Mutating a nanobody against an archaeal Mrr-like domain

The target is the restriction system protein Mrr-like N-terminal domain-containing protein from a Candidatus Bathyarchaeota archaeon.

Target sequence: MEKRTTKPEYIEPLLNTLKKLGKTEEETLYEQTYKTIKTKLYPSDRAILPNGEPRWRYQMQHMLDGLVESGKIIKKEGKIWVNENQRS

Starting nanobody, numbered sequentially along the chain: DVQLVESGGGLVNPGGSLRLSCAASGRTVSDYAMGWFRQAPGKEREFVVAIFPEGITLDAVSLEGRFTISRDNAKNTVYLQINSLRPEDTAVYYCASEGEDDSDSGTFKSAMAYWGQGTLVTVSS

Folding the sequences together gives this model.
């Protein structure tokens, strides 16, 4: 299988899930986001990468970090939440 | 070998606009995430904006939408349009390109495997 979910396609699921959860931890966010999209994932997204993680989880982790770097998500003291002061 | 060369930096007045260019060789800019970062004197390098192969962009909230990334695939070049320039935008601006998707890097910034030399933007006070 050549097709897979691309990195930016995880942005909306991560944000929507975090908005519903409120302040939470990263592991909870990944698990709950996965539940919302698991039927849309391709077999290649489930492949186990050299670091031992499924590709979907690795890609979520990288995109969450990008969302934090951009300021769209706030991460402090082991908790994460959506930055409600975003521009429109 | 992947190489990124920034250009277009210079001295500008507050409120002005500037477009930076990043000419890439050794890879196709539409196949990889490309980004702009900046480093002001005495500060750490910070994220500005990125564009993904699909054309989706992600920009830093703190910059209030004043920074826009685009690309010209025919020229294999990425651009940064900076509007409403402020003195605090004074920095060296770096073009960056991601490594392979399956790399073992732990952060979004550290996943940027290739960096240009930077181009200096100075906004007069």
């Amino acid at each position: 299988m050549e097709k897979r979910t691309t990195k930016p396609e995880y942005i909306e699921p991560l944000l929507n899930t975090l908005k519903k959860l409120g302040k939470t931890e990263e592991e909870t966010l990944y698990e709950q986001t996965y539940k919302t999209i698991k039927t849309k994932l391709y077999p290649s997204d489930r492949a186990i990468l050299p670091n031992g993680e499924p590709r979907w989880r690795y890609q979520m982790q990288h995109m969450l970090d990008g969302l934090v770097e951009s300021g769209k998500i706030i991460k402090k003291e082991g908790k994460i939440w959506v930055n409600e002061n975003q521009r429109s | 070998d992947v190489q990124l060369v920034e250009s277009g930096g210079g001295l500008v007045n507050p409120g002005g606009s500037l477009r930076l260019s990043c000419a890439a060789s050794g890879r196709t800019v539409s196949d990889y995430a490309m980004g702009w970062f900046r480093q002001a004197p005495g500060k750490e390098r910070e994220f500005v904006v990125a564009i993904f192969p699909e054309g989706i962009t992600l920009d830093a909230v703190s910059l209030e939408g004043r920074f826009t990334i685009s690309r010209d695939n025919a020229k294999n070049t990425v651009y940064l349009q900076i509007n409403s320039l402020r003195p605090e935008d004074t920095a060296v601006y770096y073009c960056a390109s991601e490594g392979e998707d399956d790399s073992d890097s732990g952060t979004f910034k550290s996943a940027m495997a290739y960096w240009g030399q930077g181009t200096l933007v100075t906004v007069s006070s």

The structures and binding effects are all computed predictions, not measurements, and may be mistaken.

We begin with Phe52→Pro/Asp102→Ser. In the nanobody's CDR2 loop, Phe52 rests against the target's Pro8 and Met63, while Asp102 in CDR3 only grazes the target's Tyr58. This candidate scores far below the starting design. The model finds no reliable way to dock it. Losing an aromatic ring from a nonpolar patch could be responsible, but the two mutations cannot be separated.

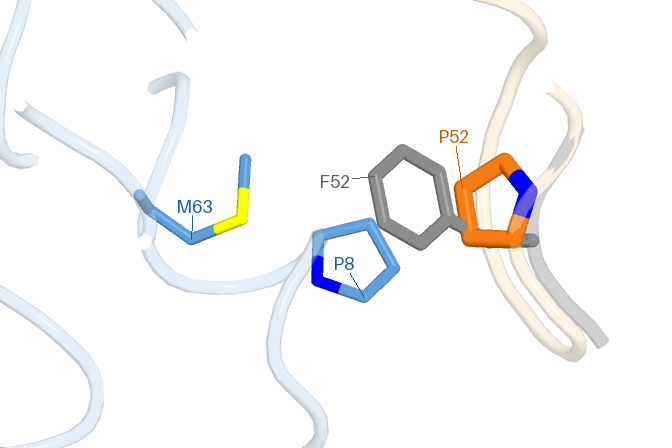
Phe52→Pro near target Pro8 and Met63, with the variant laid onto the earlier pose; in close-ups the old side chain is gray, the new one orange and the target blue. The close-ups each come from a single predicted structure, whose polar contacts are dashed; the text follows the consensus of the predictions, so the two can differ.

Gly106→Ser adds a small side chain at a CDR3 position with no steady target contact. The prediction is essentially level, so the starting design remains our working design. The serine brushes the target's Gln61, His62 and Asp65, and nearby gains and losses may simply cancel.

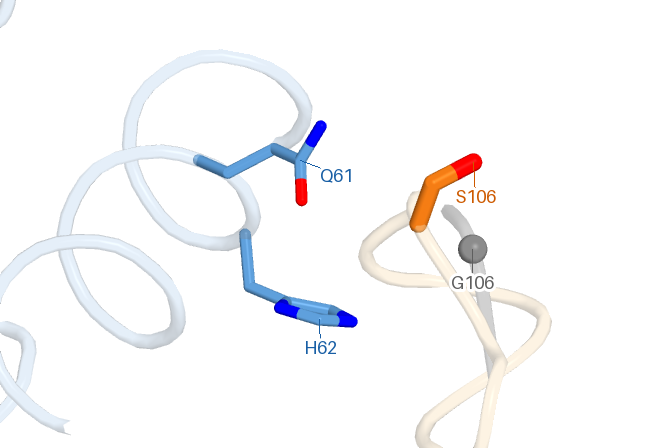
Gly106→Ser beside target Gln61 and His62.

In Asp104→Asn/Thr107→Tyr, both original CDR3 residues make only light contact, Asp104 with the target's Asn51 and Tyr58, and Thr107 with its Asp65. The pair is expected to hurt binding. The tyrosine settles against Asp65, but nanobody Ser105 loses its backbone hydrogen bond to target His62, perhaps because the loop shifts.

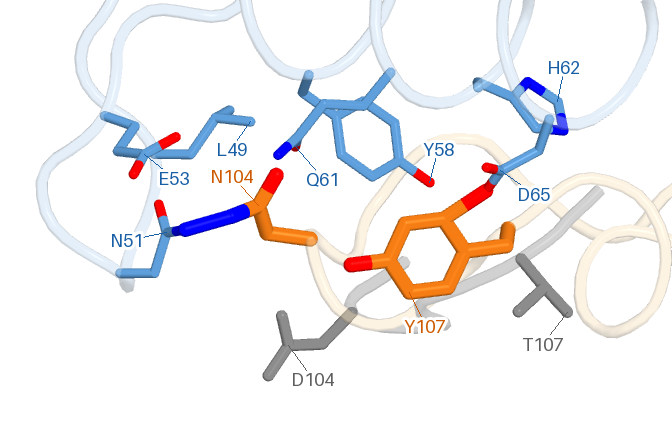
Asp104→Asn/Thr107→Tyr among target residues including Asn51, Tyr58, His62 and Asp65.

Asp101→Asn alters a CDR3 residue that forms a salt bridge with the target's Arg4. This candidate comes out behind in the prediction. Asparagine holds no steady contact, and the bond from Ser105 to target His62 goes too. Since the two side chains are similar in size, the negative charge is probably what matters.

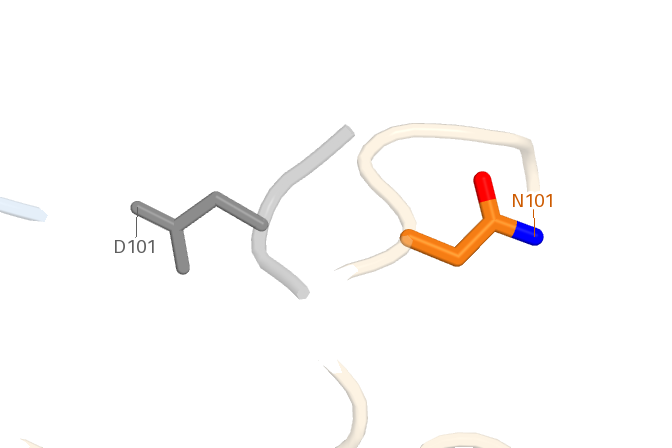
Asp101→Asn with the old binder laid onto the new pose and no target residue close enough to draw.

Next is Thr107→Ile/Phe108→Leu, in CDR3. Thr107 skims the target's Asp65, and Phe108 lies against its Gly66. By the model, the result is less likely to bind. Isoleucine hardly reaches Gly66, leucine moves onto Asp65, and the Ser105 bond to target His62 is lost again. A flat ring may suit the exposed helix surface at a glycine, though either mutation could be the cause.

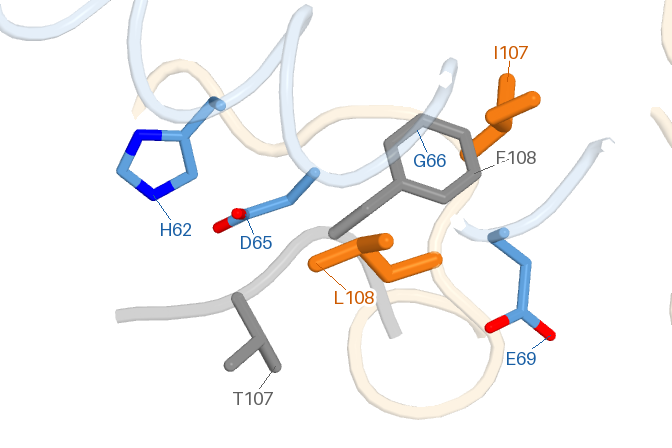
Thr107→Ile/Phe108→Leu beside target His62, Asp65, Gly66 and Glu69.

Ser103→Leu changes a CDR3 residue whose backbone hydrogen-bonds to the target's Tyr58. It scores above the working design and takes its place. The backbone bond survives, and leucine now nestles against target Leu49 and Tyr58. The likely benefit is that it covers nonpolar surface that serine is too small to reach.

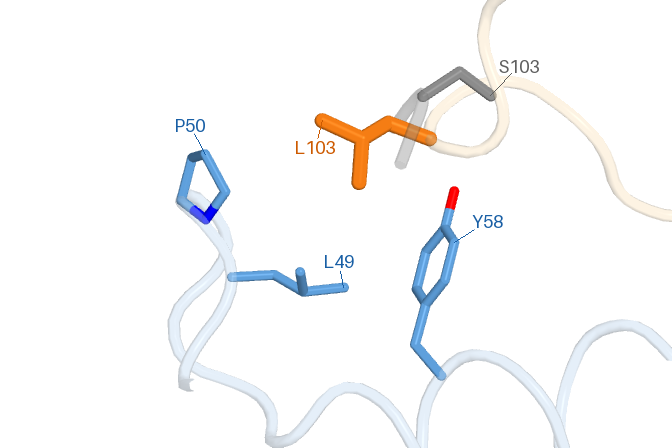
Ser103→Leu with target Leu49, Pro50 and Tyr58.

Now consider Glu54→Tyr/Ser105→Thr. Glu54 in CDR2 hydrogen-bonds to the target's Thr6 and lies against Thr6 and Pro8, while the backbone of Ser105 bonds to its His62. The candidate falls far behind in the prediction. No trustworthy pose emerges, so we cannot tell whether the bulky ring or the branched threonine does the damage.

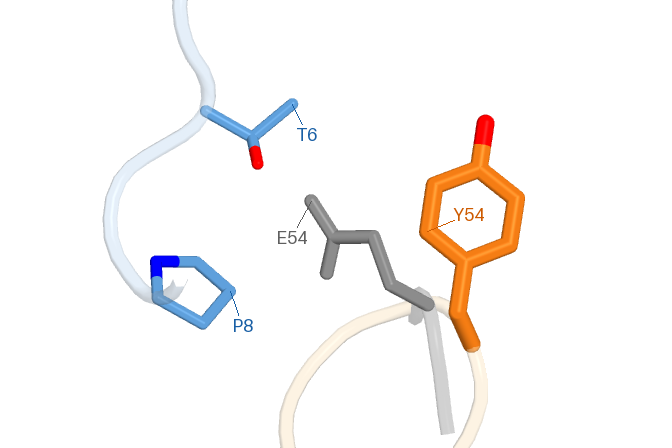
Glu54→Tyr near target Thr6 and Pro8.

With Asp59→Glu/Ser105→Gly, we change a CDR2 aspartate that at this stage forms a salt bridge with target Lys72, along with the serine bonded to target His62. This is expected to hurt considerably. Both interactions disappear, leaving Glu59 just touching the target's Ser70 and Gly105 just touching its Tyr58. Keeping a charge evidently does not guarantee keeping its salt bridge.

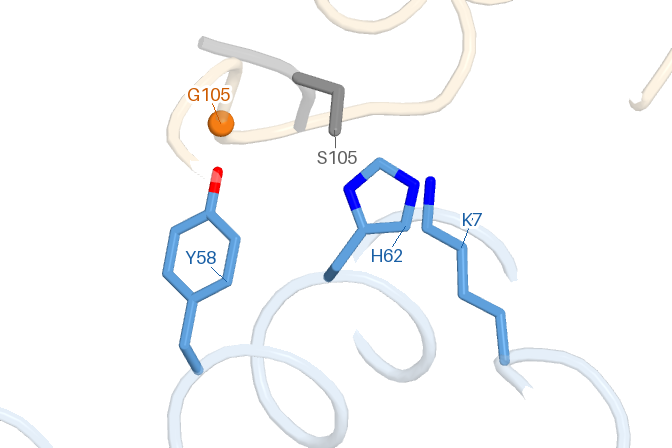
Ser105→Gly with target Lys7, Tyr58 and His62.

Glu54→Asn/Leu103→Tyr replaces the glutamate that engages target Thr6 and Pro8, and the leucine that covers target Leu49 and Tyr58. The model finds this candidate much less likely to bind. Asparagine keeps only the Pro8 contact. Tyrosine retains the backbone bond to Tyr58, but its packing moves to target Pro50. Either the missing Thr6 bond or a poorer nonpolar fit could account for the drop.

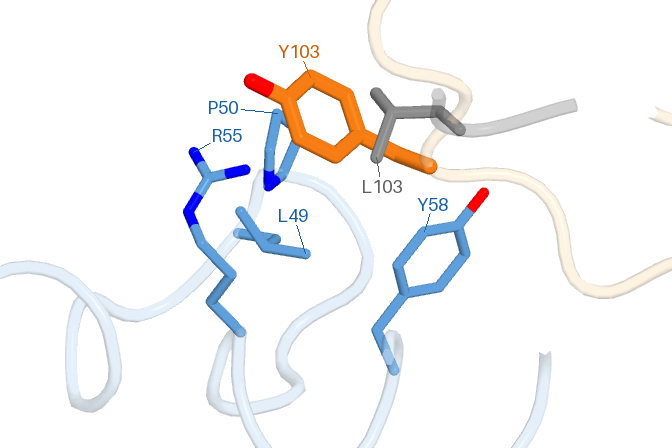
Leu103→Tyr with target Leu49, Pro50, Arg55 and Tyr58.

Asp102→Glu lengthens a CDR3 side chain that, in the current model, forms salt bridges with the target's Arg4 and Arg55. It comes out ahead in the prediction and is carried forward. Glutamate keeps those bridges, packs against target Leu49 and Arg55, and hydrogen-bonds to Gln59 and, through backbone, to Tyr58. The extra methylene seems to let the same charge sit more snugly in this basic region.

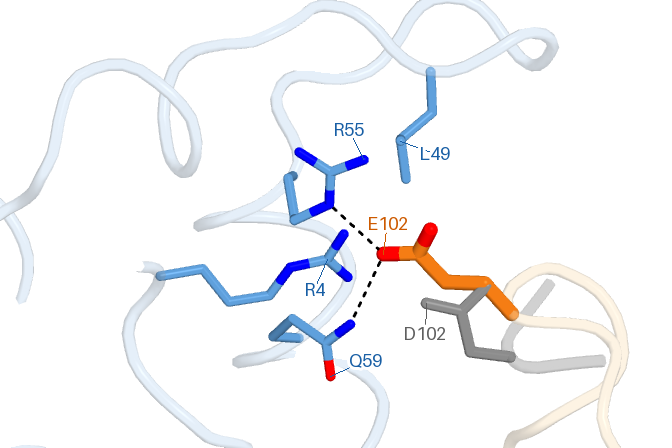
Asp102→Glu with target Arg4, Leu49, Arg55 and Gln59.

Asp104→Ser/Lys109→Gln removes opposite charges from CDR3. Asp104 has only a glancing contact with target Tyr58, and Lys109 makes a backbone hydrogen bond to target Glu69. The pair is expected to help, and both mutations join the working design. Ser104 gains a backbone bond to Tyr58, Gln109 keeps the one to Glu69, and nanobody Phe108 reaches target Met63. However, Glu102 gives up its contacts with target Leu49, Tyr58 and Gln59, so the contacts explain the gain only in part.

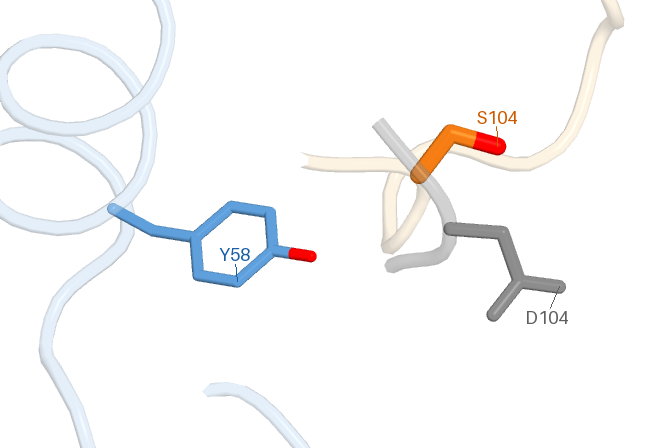
Asp104→Ser beside target Tyr58.

Phe52→His swaps the CDR2 ring that lies on the target's Pro8 and Met63. It scores far below the working design. Histidine still meets Pro8 but loses Met63. With only one mutation involved, we can reasonably infer that a smaller, more polar ring is a poor match for this hydrophobic patch.

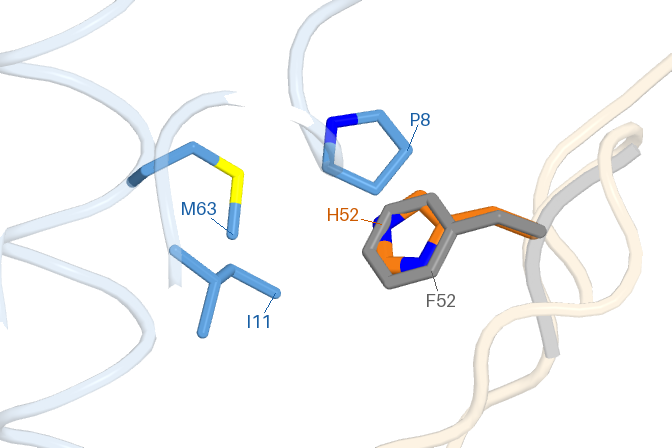
Phe52→His with target Pro8, Ile11 and Met63.

Then comes Glu98→Asp/Gly106→Leu, in CDR3. Glu98 forms a salt bridge with target Lys7, and the backbone of Gly106 now bonds to target His62. By the model, binding becomes far less likely. Aspartate finds no steady partner, leucine only brushes target Tyr58 and His62, and nanobody Thr107 and Phe108 lose packing against target Glu69 and Met63, respectively. The acid may be too short, the leucine too bulky, or both.

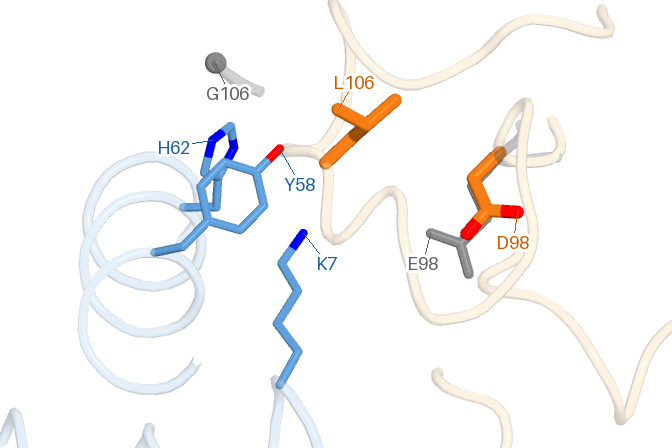
Glu98→Asp/Gly106→Leu near target Lys7, Tyr58 and His62, with the old binder laid onto the new pose.

Leu58→Phe enlarges a CDR2 residue seated against the target's Leu67, Ser70 and Lys72. The candidate comes out behind in the prediction. The ring keeps those neighbors and adds target Ile11, but nanobody Phe108 loses touch with target Met63. Extra bulk here may disturb the fit next door.

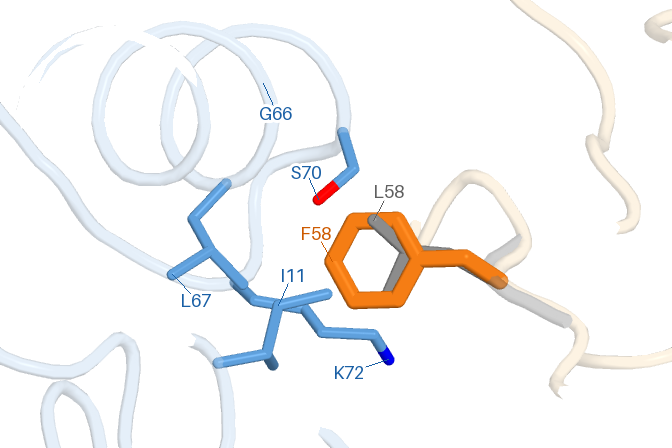
Leu58→Phe with target Ile11, Gly66, Leu67, Ser70 and Lys72.

Gly106→Glu/Gln109→Ser changes CDR3 residues that make backbone hydrogen bonds to the target's His62 and Glu69, respectively. The expected harm is large. Serine adds a hydrogen bond to Glu69, but glutamate loses the His62 bond and sits near target Asp65, and the packing of nanobody Ser105 and Thr107 weakens. Crowding or like-charge repulsion at position 106 is plausible, although that mutation is not tested alone.

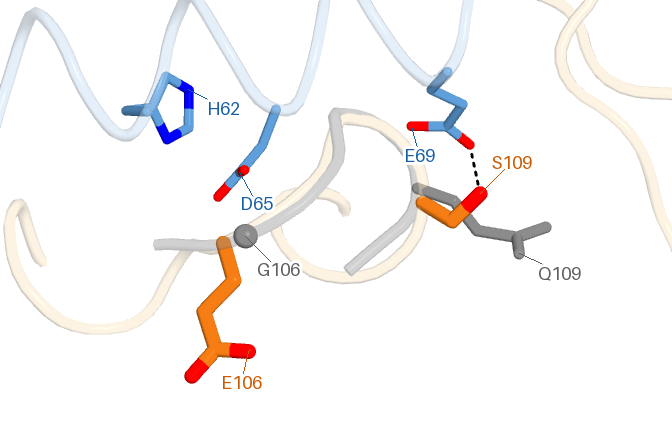
Gly106→Glu/Gln109→Ser with target His62, Asp65 and Glu69.

Glu98→Val puts a short nonpolar side chain in place of the CDR3 acid paired with target Lys7. It scores far below the working design. Valine makes no lasting contact, and nanobody Ser105 slips off target Tyr58. Together with the aspartate candidate, this suggests that position 98 needs both charge and reach.

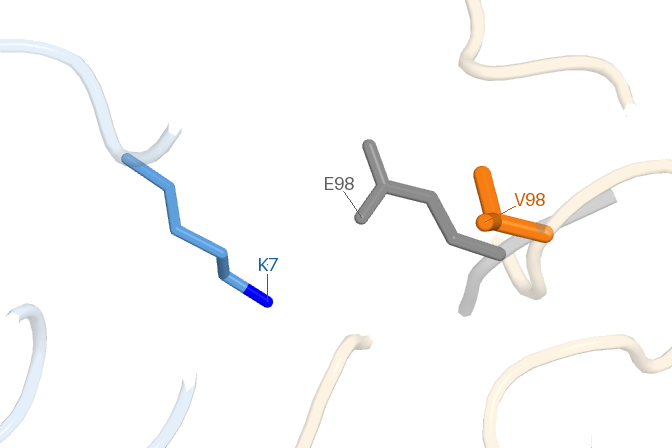
Glu98→Val near target Lys7.

In Asp59→Ser/Ser105→Gly, the outgoing CDR2 aspartate pairs with target Lys72, and the outgoing CDR3 serine rests on target Tyr58. This candidate is more likely to bind, by the model, and becomes the working design. Ser59 only skims target Ser70 and Lys72, but Gly105 makes a backbone bond to Tyr58, and Glu102 gains packing on target Leu49 and Arg55 and a backbone bond to Tyr58. Glycine may let the loop settle closer. Yet the same glycine was in a candidate that fared badly, with Glu59 and an earlier CDR3, so context appears to matter.

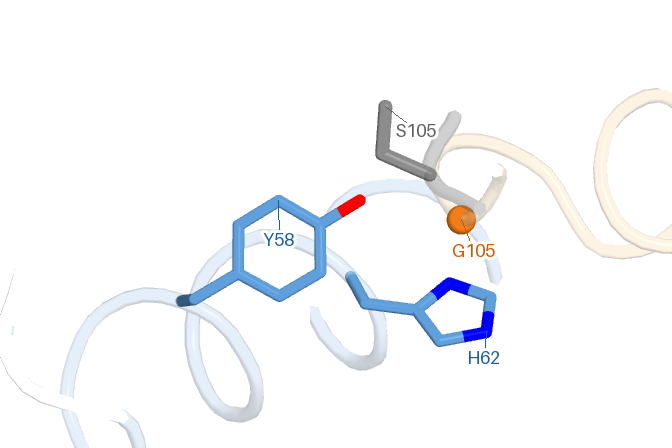
Ser105→Gly with target Tyr58 and His62.

That design is the best overall. It carries Asp59→Ser/Asp102→Glu/Ser103→Leu/Asp104→Ser/Ser105→Gly/Lys109→Gln, has a confidently modelled interface, and scores far above the start.

Its sequence is: DVQLVESGGGLVNPGGSLRLSCAASGRTVSDYAMGWFRQAPGKEREFVVAIFPEGITLSAVSLEGRFTISRDNAKNTVYLQINSLRPEDTAVYYCASEGEDELSGGTFQSAMAYWGQGTLVTVSS

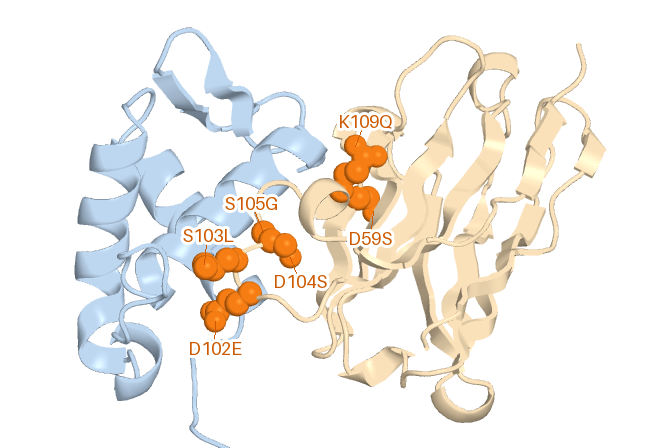
The whole final complex, with the target pale blue, the nanobody pale orange and the side chains that differ from the start as orange spheres.

So what does this target want from a binder? The predictions favor acids that can reach its basic residues: Glu98 for target Lys7, Glu102 for target Arg4 and Arg55, and a retained Asp101. They favor well-sized hydrophobic side chains, with Phe52 on target Pro8 and Met63, Leu58 on target Leu67, and Leu103 on target Leu49 and Tyr58. The best design also keeps Glu54 at target Thr6, Phe108 at target Met63 and Gly66, and framework Phe47 and Val61 around target Ser70, though none of these is tested alone.

In the middle of CDR3, the predictions favor small residues at positions 104 to 106, which seem to let the backbone lie close to target Tyr58 and His62. They argue against a polar ring at 52, a larger ring at 58, and loss of the acid at 98 or 101. Less certainly, because the evidence comes from paired mutations, they also discourage large side chains at 106.